# An antibody Fv against tobacco glutathione S-transferase PARB

Our target was the GST N-terminal domain of glutathione S-transferase PARB from Nicotiana tabacum.

Target sequence: MAIKVHGSPMSTATMRVAACLIEKELDFEFVPVDMASGEHKKHPYLSLNPFGQVPAFEDGDLKLFESRAITQYIAHVYADNG

Starting Fv, numbered sequentially along each chain: VH: QVQLQESGPGLVKPSETLSLTCTVSGFSISDHNAHWVRQAPGKGLEWLGVIQSDGNTDYNTPFTSRLTISVDTSKNQFSLKLSSVTAADTAVYYCARGDQSDSDHWGQGTLVTVSS VL: EIVLTQSPDFQSVTPKEKVTITCRASQSVANLLHWYQQKPDQSPKLLIKHVKTLESGIPSRFSGSGSGTDFTLTINSLEAEDAATYYCQQSLWPPYTFGQGTKLEIK

Folding the sequences together gives this model.
């Protein structure tokens, strides 16, 4: 499975990305980030999102962060899905 | 050593408010999400709602007008209030700790009966 | 709301046999699918989180598989103590719904 979403189901920004993927009928792996322990503020997570926020996104070797950038990417790259 | 314990009245009259407290030990509620789940006699599990470590809540749709979940971090407690109860609210009520969205530790449950 | 449908509702099984319980979601829940065991008059106990990760202390005869909408709990050599009701739960989208449960009894 090439698509991974790193974040929390309690995060509106994370859920926006998840909803976009589900609407496009794209398979993905959800990778939980332990916000309570501060995992998002430490390495190795910071290599995915250097601002220490969720979500972060992978599509194969491509890595993105910021939910609006991620949803725009999905909309453009997978325009014909669904 | 992680423990959750539900407490509250076992009998509640119709139209009144069901009020329960979950007292936790072995962890800080400010570091975890907390869930309430109930189970009517002979029935399956019904998720009621969650309070996140930041204080945000989310409630199951049928309960949005009647349910309040709150936390008191100084007492390491969280609570449930369900208003305007009927016999359909008779159930065992569980509190549970959420960690990375699963419920990894559960209280022993407390039966609440709604009867005249 | 995401509906989780388990199969079967009930199964009478012989010790040492392999048991398979399925959970089907009405829409994708990715890998945020968990399995619980509940014995009579006890609280639910987390067995497997995130489809396939066994919780600490859970015997290796339990395993999970699946993704998206179709998930399976497997007990590879049933023991008498495994007689219980099993629930799946999704935690991607609130409300974090449970399946209706699967009751296993020993023949």
């Amino acid at each position: 499975m090439a698509i991974k979403v790193h974040g929390s189901p309690m995060s509106t920004a994370t859920m926006r990305v998840a909803a976009c993927l589900i609407e496009k009928e794209l398979d993905f792996e959800f990778v939980p980030v332990d916000m309570a322990s501060g995992e998002h503020k430490k390495h190795p997570y910071l290599s995915l999102n250097p601002f220490g926020q969720v979500p972060a996104f992978e599509d194969g070797d491509l890595k993105l962060f910021e939910s609006r950038a991620i949803t725009q990417y999905i909309a453009h790259v997978y325009a014909d899905n669904g | 050593q992680v423990q959750l314990q539900e407490s509250g009245p076992g009998l509640v009259k119709p139209s009144e408010t069901l009020s329960l407290t979950c007292t936790v030990s072995g962890f800080s509620i400010s570091d975890h999400n907390a869930h309430w789940v109930r189970q009517a006699p002979g029935k399956g599990l019904e998720w009621l709602g969650v309070i996140q470590s930041d204080g945000n809540t989310d409630y199951n749709t049928p309960f949005t007008s009647r349910l309040t979940i709150s936390v008191d971090t100084s007492k390491n407690q969280f609570s449930l209030k369900l208003s305007s109860v009927t016999a359909a609210d008779t159930a065992v009520y569980y509190c549970a700790r959420g960690d990375q969205s699963d419920s990894d530790h559960w209280g022993q449950g407390t039966l609440v009966t709604v009867s005249s | 709301e995401i509906v989780l449908t388990q199969s079967p509702d009930f199964q009478s099984v012989t010790p040492k046999e392999k048991v398979t319980i399925t959970c089907r979601a009405s829409q994708s829940v990715a890998n945020l699918l968990h399995w619980y065991q509940q014995k009579p008059d006890q609280s639910p106990k987390l067995l497997i989180k995130h489809v396939k990760t066994l919780e600490s202390g859970i015997p290796s005869r339990f395993s999970g598989s699946g993704s998206g909408t179709d998930f399976t709990l497997t007990i590879n050599s049933l023991e008498a103590e495994d007689a219980a009701t099993y629930y799946c739960q999704q935690s991607l989208w609130p409300p974090y719904t449970f399946g209706q449960g699967t009751k296993l009894e020993i023949k």

Every structure and binding effect you will meet here was computed, and none was measured.

## The M10 loop and the F30 strand

Trial 1 made the replacement H:D58R in CDR-H2, and the modelled interface improved. (H: and L: mark the binder's heavy and light chains; residues without a prefix are the target's.) The aspartate had no lasting contact with the target. Arginine lay against M10, in a target loop, and hydrogen-bonded to its backbone, so greater reach and a donor group plausibly helped. Elsewhere, L:S28 met I22, while L:N31 stopped packing against F30 and L:H50 left P32. This variant became the baseline, our running best.

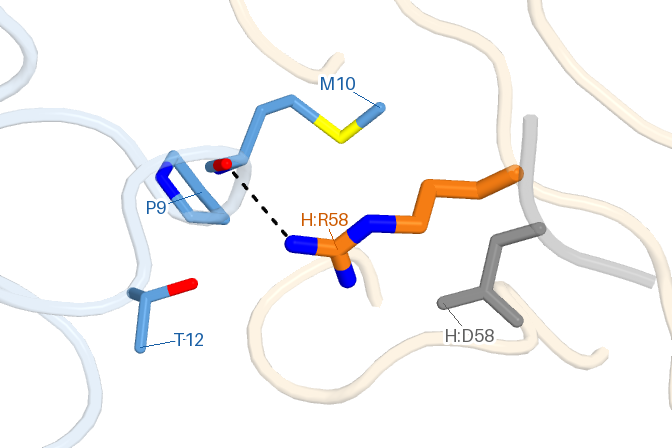
H:D58R is shown with target P9, M10 and T12, the old side chain in gray, the new one in orange and the target's residues in blue. Throughout, dashed lines are the polar contacts of just the one model drawn; the text goes by what most predictions agree on, which may be fewer bonds.

Trial 2, H:V50I in the same CDR, was computed to be favorable. Valine and isoleucine both rested against M10, and L:N31 regained its packing with F30. Isoleucine offered the methionine a little more nonpolar surface, but with the same partner before and after, the contacts gave no clear reason for the gain. The replacement was carried forward.

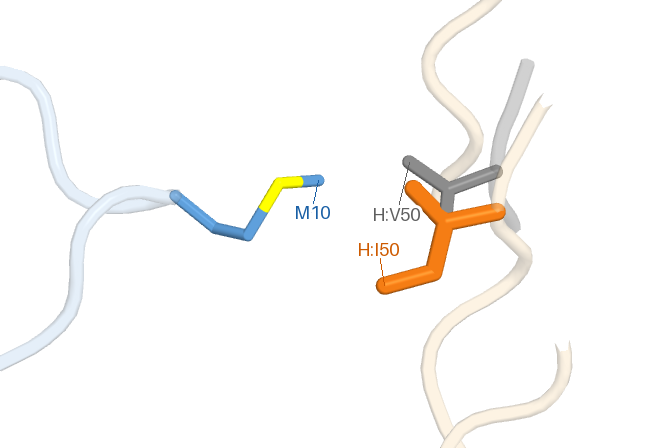
H:V50I is shown beside target M10.

In trial 3, L:Y96V in CDR-L3, the predicted effect was neutral. The tyrosine had only grazed P9 and M10, and the shorter valine made no consistent contact. We can infer that the ring had been contributing little. The baseline kept its tyrosine.

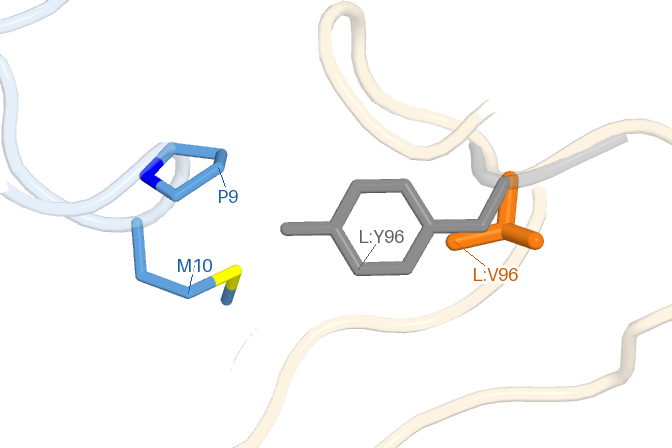
L:Y96V is shown with target P9 and M10.

Trial 4 brought L:L32M into CDR-L1, a replacement expected to enhance affinity. Both side chains sat against F30 and P32 on a target strand. Methionine, unbranched and more flexible, may have settled better against those rings. Notice that the gain came even though H:D99 moved near the like charge of D34 and L:S28 lost I22. The methionine joined the baseline.

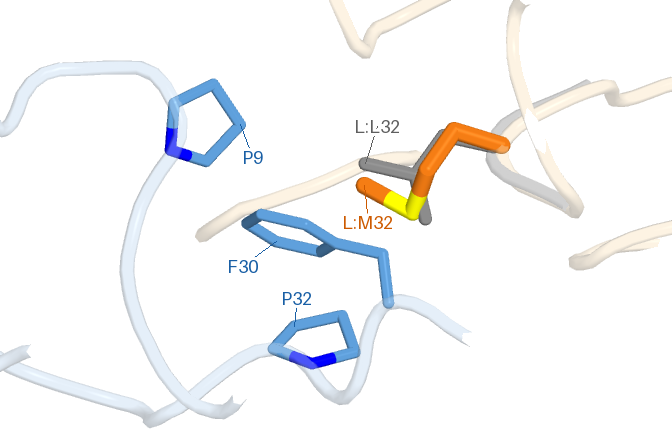
L:L32M appears with target P9, F30 and P32.

Trial 5 was the reversal H:I50V, and the modelled interface held about level. Valine still touched M10, which H:N56 now reached too, while H:S53 lost A36. So the earlier advantage of isoleucine did not reappear in this background, though it stayed in the baseline.

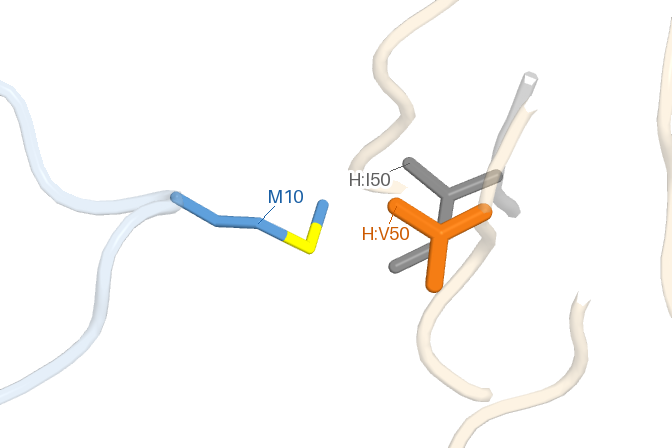
H:I50V is drawn next to target M10.

## The heavy chain beside A36

Trial 6, H:S30T in CDR-H1, was computed to be neutral. Serine had only brushed A36, in a target helix, and threonine held no contact; L:Y96 also came away from P9. An extra methyl group so far out on the rim probably had little to act on. The baseline was unchanged.

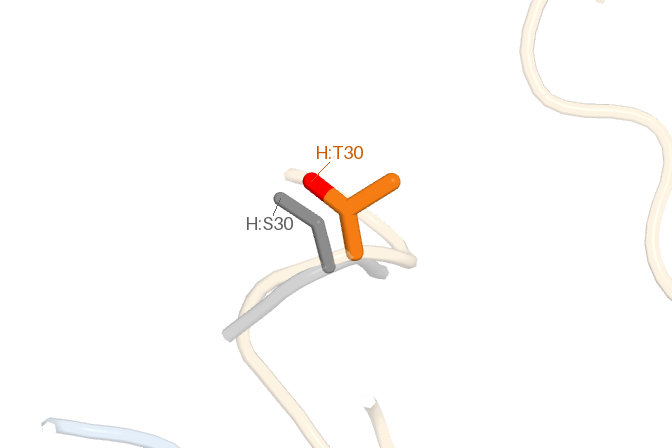
H:S30T is shown with no target residue near enough to be drawn.

With trial 7, H:D31W + H:S53M in CDR-H1 and CDR-H2, the modelled interface deteriorated sharply. The aspartate had skimmed A36 and S37, and the serine had rested on A36. Both new side chains packed against A36, but H:I50 lost M10 and L:Y96 lost P9, while H:D99 moved away from D34. Perhaps the added bulk shifted the binder away from the M10 loop. We cannot divide the blame between the replacements, and neither was kept.

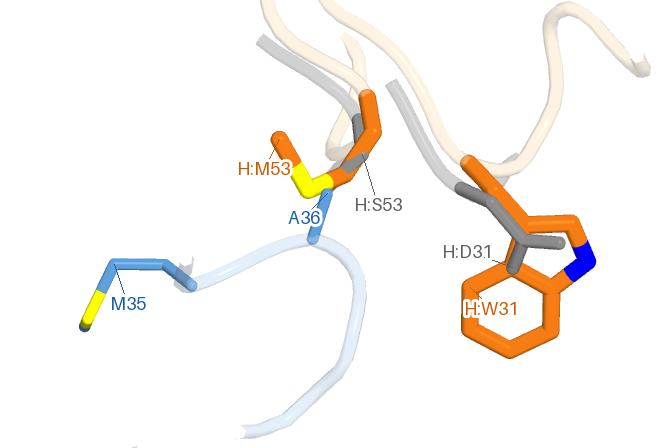
H:D31W + H:S53M is shown with target M35 and A36.

## The binder loops around M15, F30 and M10

Trial 8 put L:L92Y into CDR-L3, and the predicted effect was strongly negative. Leucine had nestled against M15 on a helix and F30 on the strand. With tyrosine, the binder could not be placed reliably, so we had no new contacts to read. A long, rigid ring with a polar tip may have been a poor fit for that nonpolar spot. Leucine stayed.

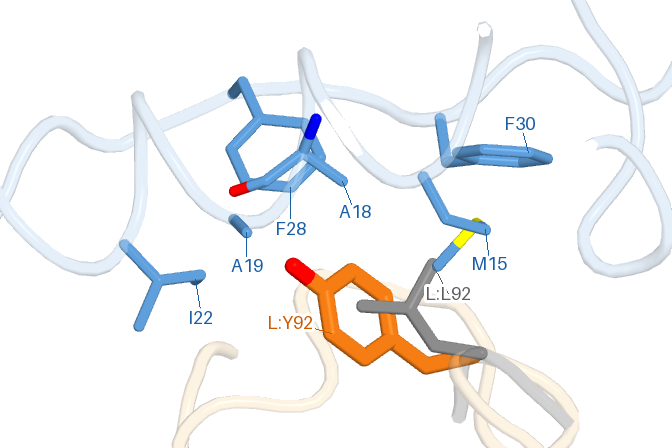
L:L92Y, laid onto the earlier design's pose, is shown with target M15, A18, A19, I22, F28 and F30.

Trial 9, H:Q52L in CDR-H2, was expected to leave affinity about the same. Glutamine and leucine each leaned on M10, which suggested that this contact had no particular need of the amide. The baseline retained glutamine.

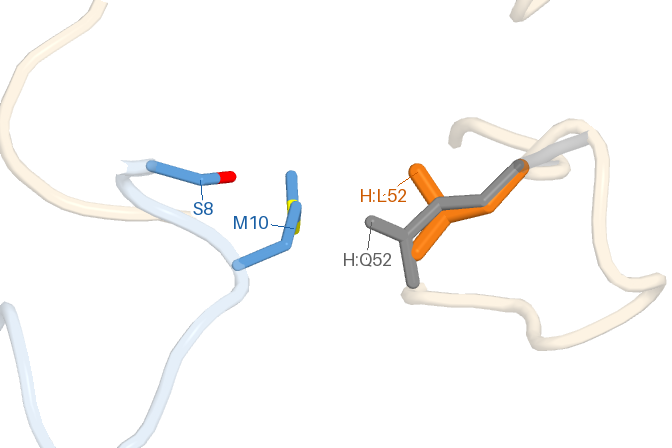
H:Q52L appears with target S8 and M10.

Trial 10, L:N31P in CDR-L1, was computed to be highly unfavorable. The asparagine had lain along E29 and F30 and hydrogen-bonded to the F30 backbone. The variant gave no trustworthy binding arrangement. Think about what proline took away: it had neither a side-chain amide nor a backbone NH, and it constrained the loop. Losing the polar link to the strand was a likely cause, and the replacement was dropped.

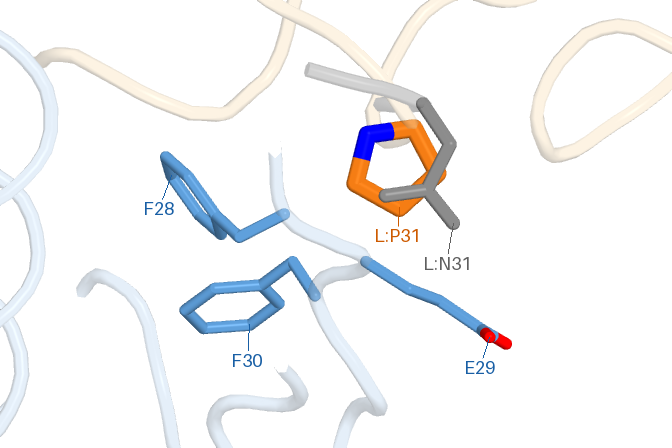
L:N31P, overlaid on the earlier design's pose, is shown with target F28, E29 and F30.

Trial 11 combined H:G98E + L:P94L, in CDR-H3 and CDR-L3, and the predicted effect was positive. Neither glycine nor glutamate made a stable target contact. The proline had touched P9 and M10, whereas leucine touched just M10. Around them, H:R58 recovered its hydrogen bond to the M10 backbone, which had lapsed along the way, and L:S28 returned to I22. H:D99 drew away from D34, and L:Y96 lost P9.

The binder may have settled into a better seat with less charge repulsion, but neither replacement was tested alone, so neither can take the credit. Both entered the baseline.

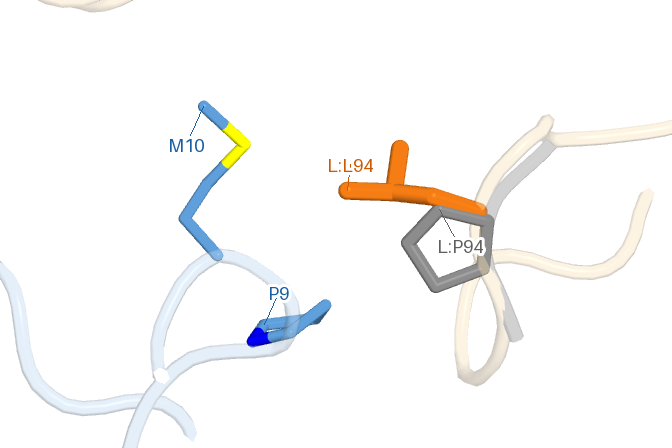
L:P94L is shown with target P9 and M10.

Trial 12 applied H:I50V to this new baseline, and the modelled interface was essentially unchanged. Either side chain reached M10, although with valine H:R58 no longer packed against it. As in trial 5, the position seemed to accept either branched hydrophobic residue. Isoleucine remained.

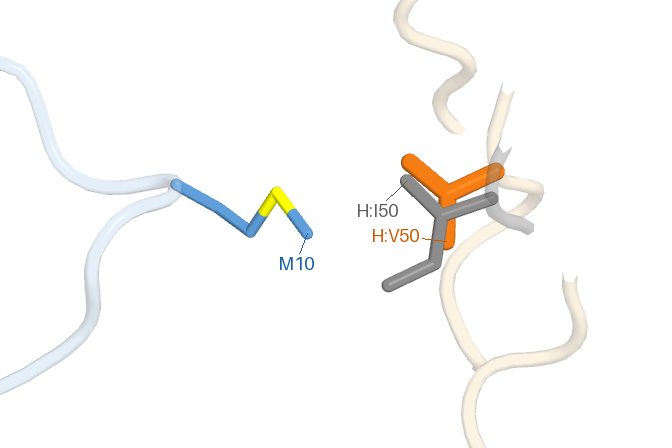
H:I50V appears beside target M10.

## The light chain beside I22 and M15

For trial 13, L:S28D in CDR-L1, the predicted effect was negligible. Serine and aspartate both lay against the helix residue I22. That nonpolar neighbor offered a negative charge nothing to pair with, and presumably the site was open enough to tolerate one. The serine was retained.

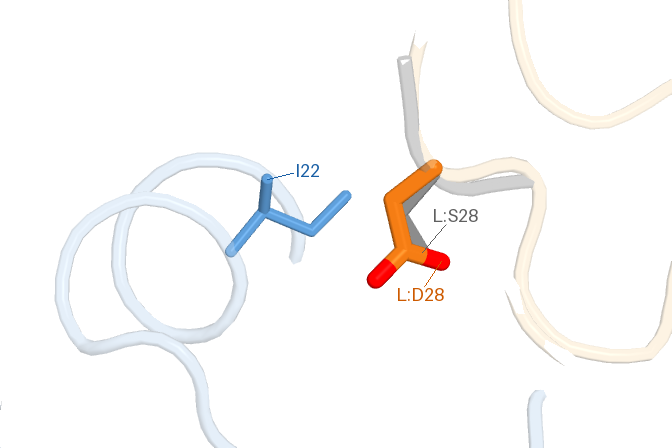
L:S28D is drawn with target I22.

Trial 14, L:L92G, was expected to reduce affinity greatly. Glycine left no side chain to cover M15 and F30 as leucine had, and no dependable model of the complex emerged. Set this beside the tyrosine: both enlarging and removing the side chain were costly, which pointed to a need for nonpolar bulk of a particular size. The baseline stood.

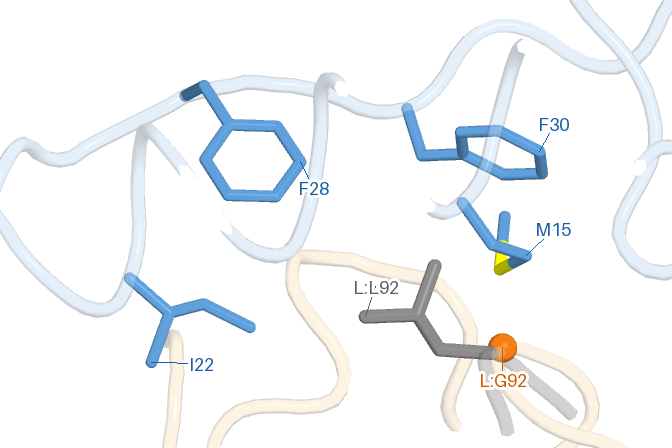
L:L92G is shown with target M15, I22, F28 and F30.

Trial 15 paired L:S28R + L:L92K, and the modelled interface deteriorated severely. The serine had touched I22, and the leucine M15 and F30; now the binder's placement was too uncertain to assign contacts. Both replacements brought positive charge to positions that had faced nonpolar residues. Losing the leucine would fit trials 8 and 14, but this pair did not separate its effect from that of the arginine. Neither was carried forward.

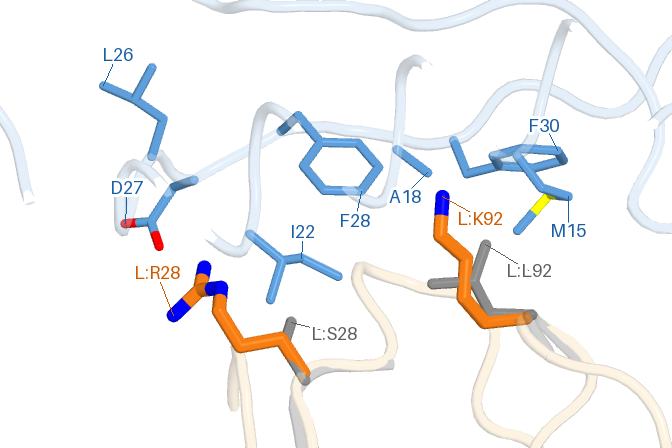
L:S28R + L:L92K, laid onto the earlier design's pose, is shown with target M15, A18, I22, L26, D27, F28 and F30.

## From M10 across to P32

Trial 16, H:Q52M, was computed to be neither favorable nor unfavorable. Methionine took over the glutamine's contact with M10, while H:R58 lost its packing there. Glutamine, leucine and methionine had now fared alike, so a medium-sized side chain seemed sufficient, polar or not. Glutamine stayed.

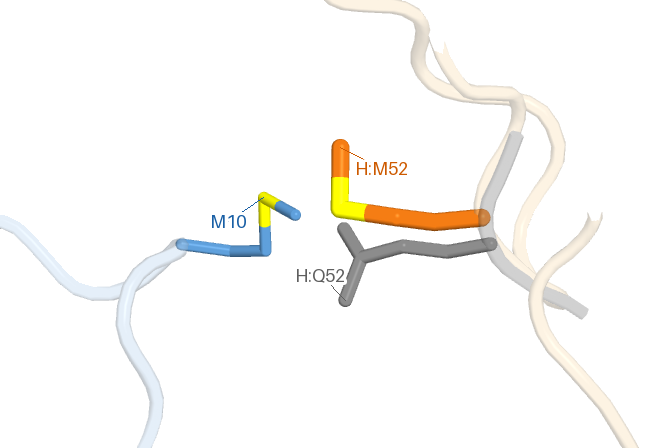
H:Q52M is shown next to target M10.

In trial 17, L:N31F, the predicted effect was large and negative. Asparagine had fitted against E29 and F30, and with phenylalanine no convincing bound position was found. The ring was bulkier and had no polar group to offer the F30 backbone. Two very different substitutes, proline and phenylalanine, thus both suggested that the compact amide mattered. The baseline kept it.

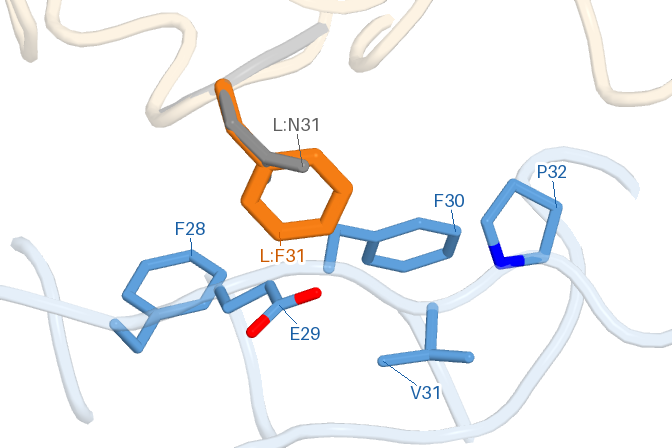
L:N31F, overlaid on the earlier design's pose, appears with target F28, E29, F30, V31 and P32.

Trial 18 placed H:S101R in CDR-H3, with no appreciable change in expected affinity. Serine had made only glancing contact with P9 and P32. Arginine packed against P32 and formed a salt bridge with E39, so the contacts alone did not explain the result. The cost of ordering a long side chain and partly stripping water from the charges may have offset the gain. The replacement was not adopted.

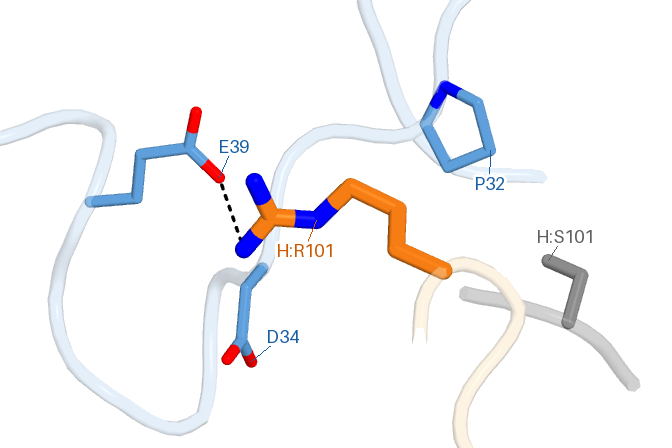
H:S101R is shown with target P32, D34 and E39, with the old binder laid onto the new pose.

## The interface as a whole

The best design of the series was the baseline from trial 11, carrying H:V50I + H:D58R + H:G98E + L:L32M + L:P94L. Its modelled interface improved greatly over the start and was predicted with confidence.

Final Fv: VH: QVQLQESGPGLVKPSETLSLTCTVSGFSISDHNAHWVRQAPGKGLEWLGIIQSDGNTRYNTPFTSRLTISVDTSKNQFSLKLSSVTAADTAVYYCAREDQSDSDHWGQGTLVTVSS VL: EIVLTQSPDFQSVTPKEKVTITCRASQSVANMLHWYQQKPDQSPKLLIKHVKTLESGIPSRFSGSGSGTDFTLTINSLEAEDAATYYCQQSLWLPYTFGQGTKLEIK

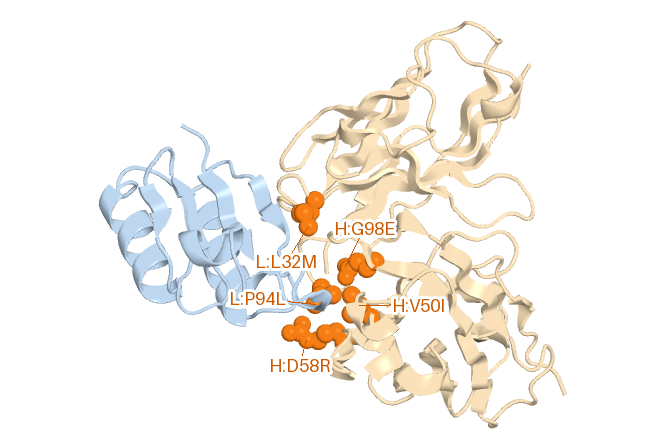
The whole final complex is shown with the target in pale blue, the binder in pale orange and the side chains that differ from the start as orange spheres.

So what did this target want from a binder? Around F30, the predictions favored a close light-chain fit: a compact, hydrogen-bonding amide at L:N31, a flexible nonpolar side chain at L:M32, and a medium aliphatic one at L:L92, reaching across to M15. Nearby, L:W93 covered M15, A18, A19 and I22, L:A30 met F28, and H:Q100 met P32, although no trial tested those three positions.

Around M10, they favored a long hydrogen-bond donor at H:R58, with packing from H:I50, H:Q52 and L:L94, the last supported only together with H:G98E. There was more latitude here: valine matched H:I50 in the later backgrounds, and leucine or methionine could stand in for H:Q52.

The predictions offered no reward for a negative charge at L:S28 or a salt bridge from H:R101. They weighed heavily against proline or phenylalanine at L:N31, glycine or tyrosine at L:L92, paired positive charges at L:S28 and L:L92, and paired bulky residues at H:D31 and H:S53, where the smaller side chains were preferred beside A36.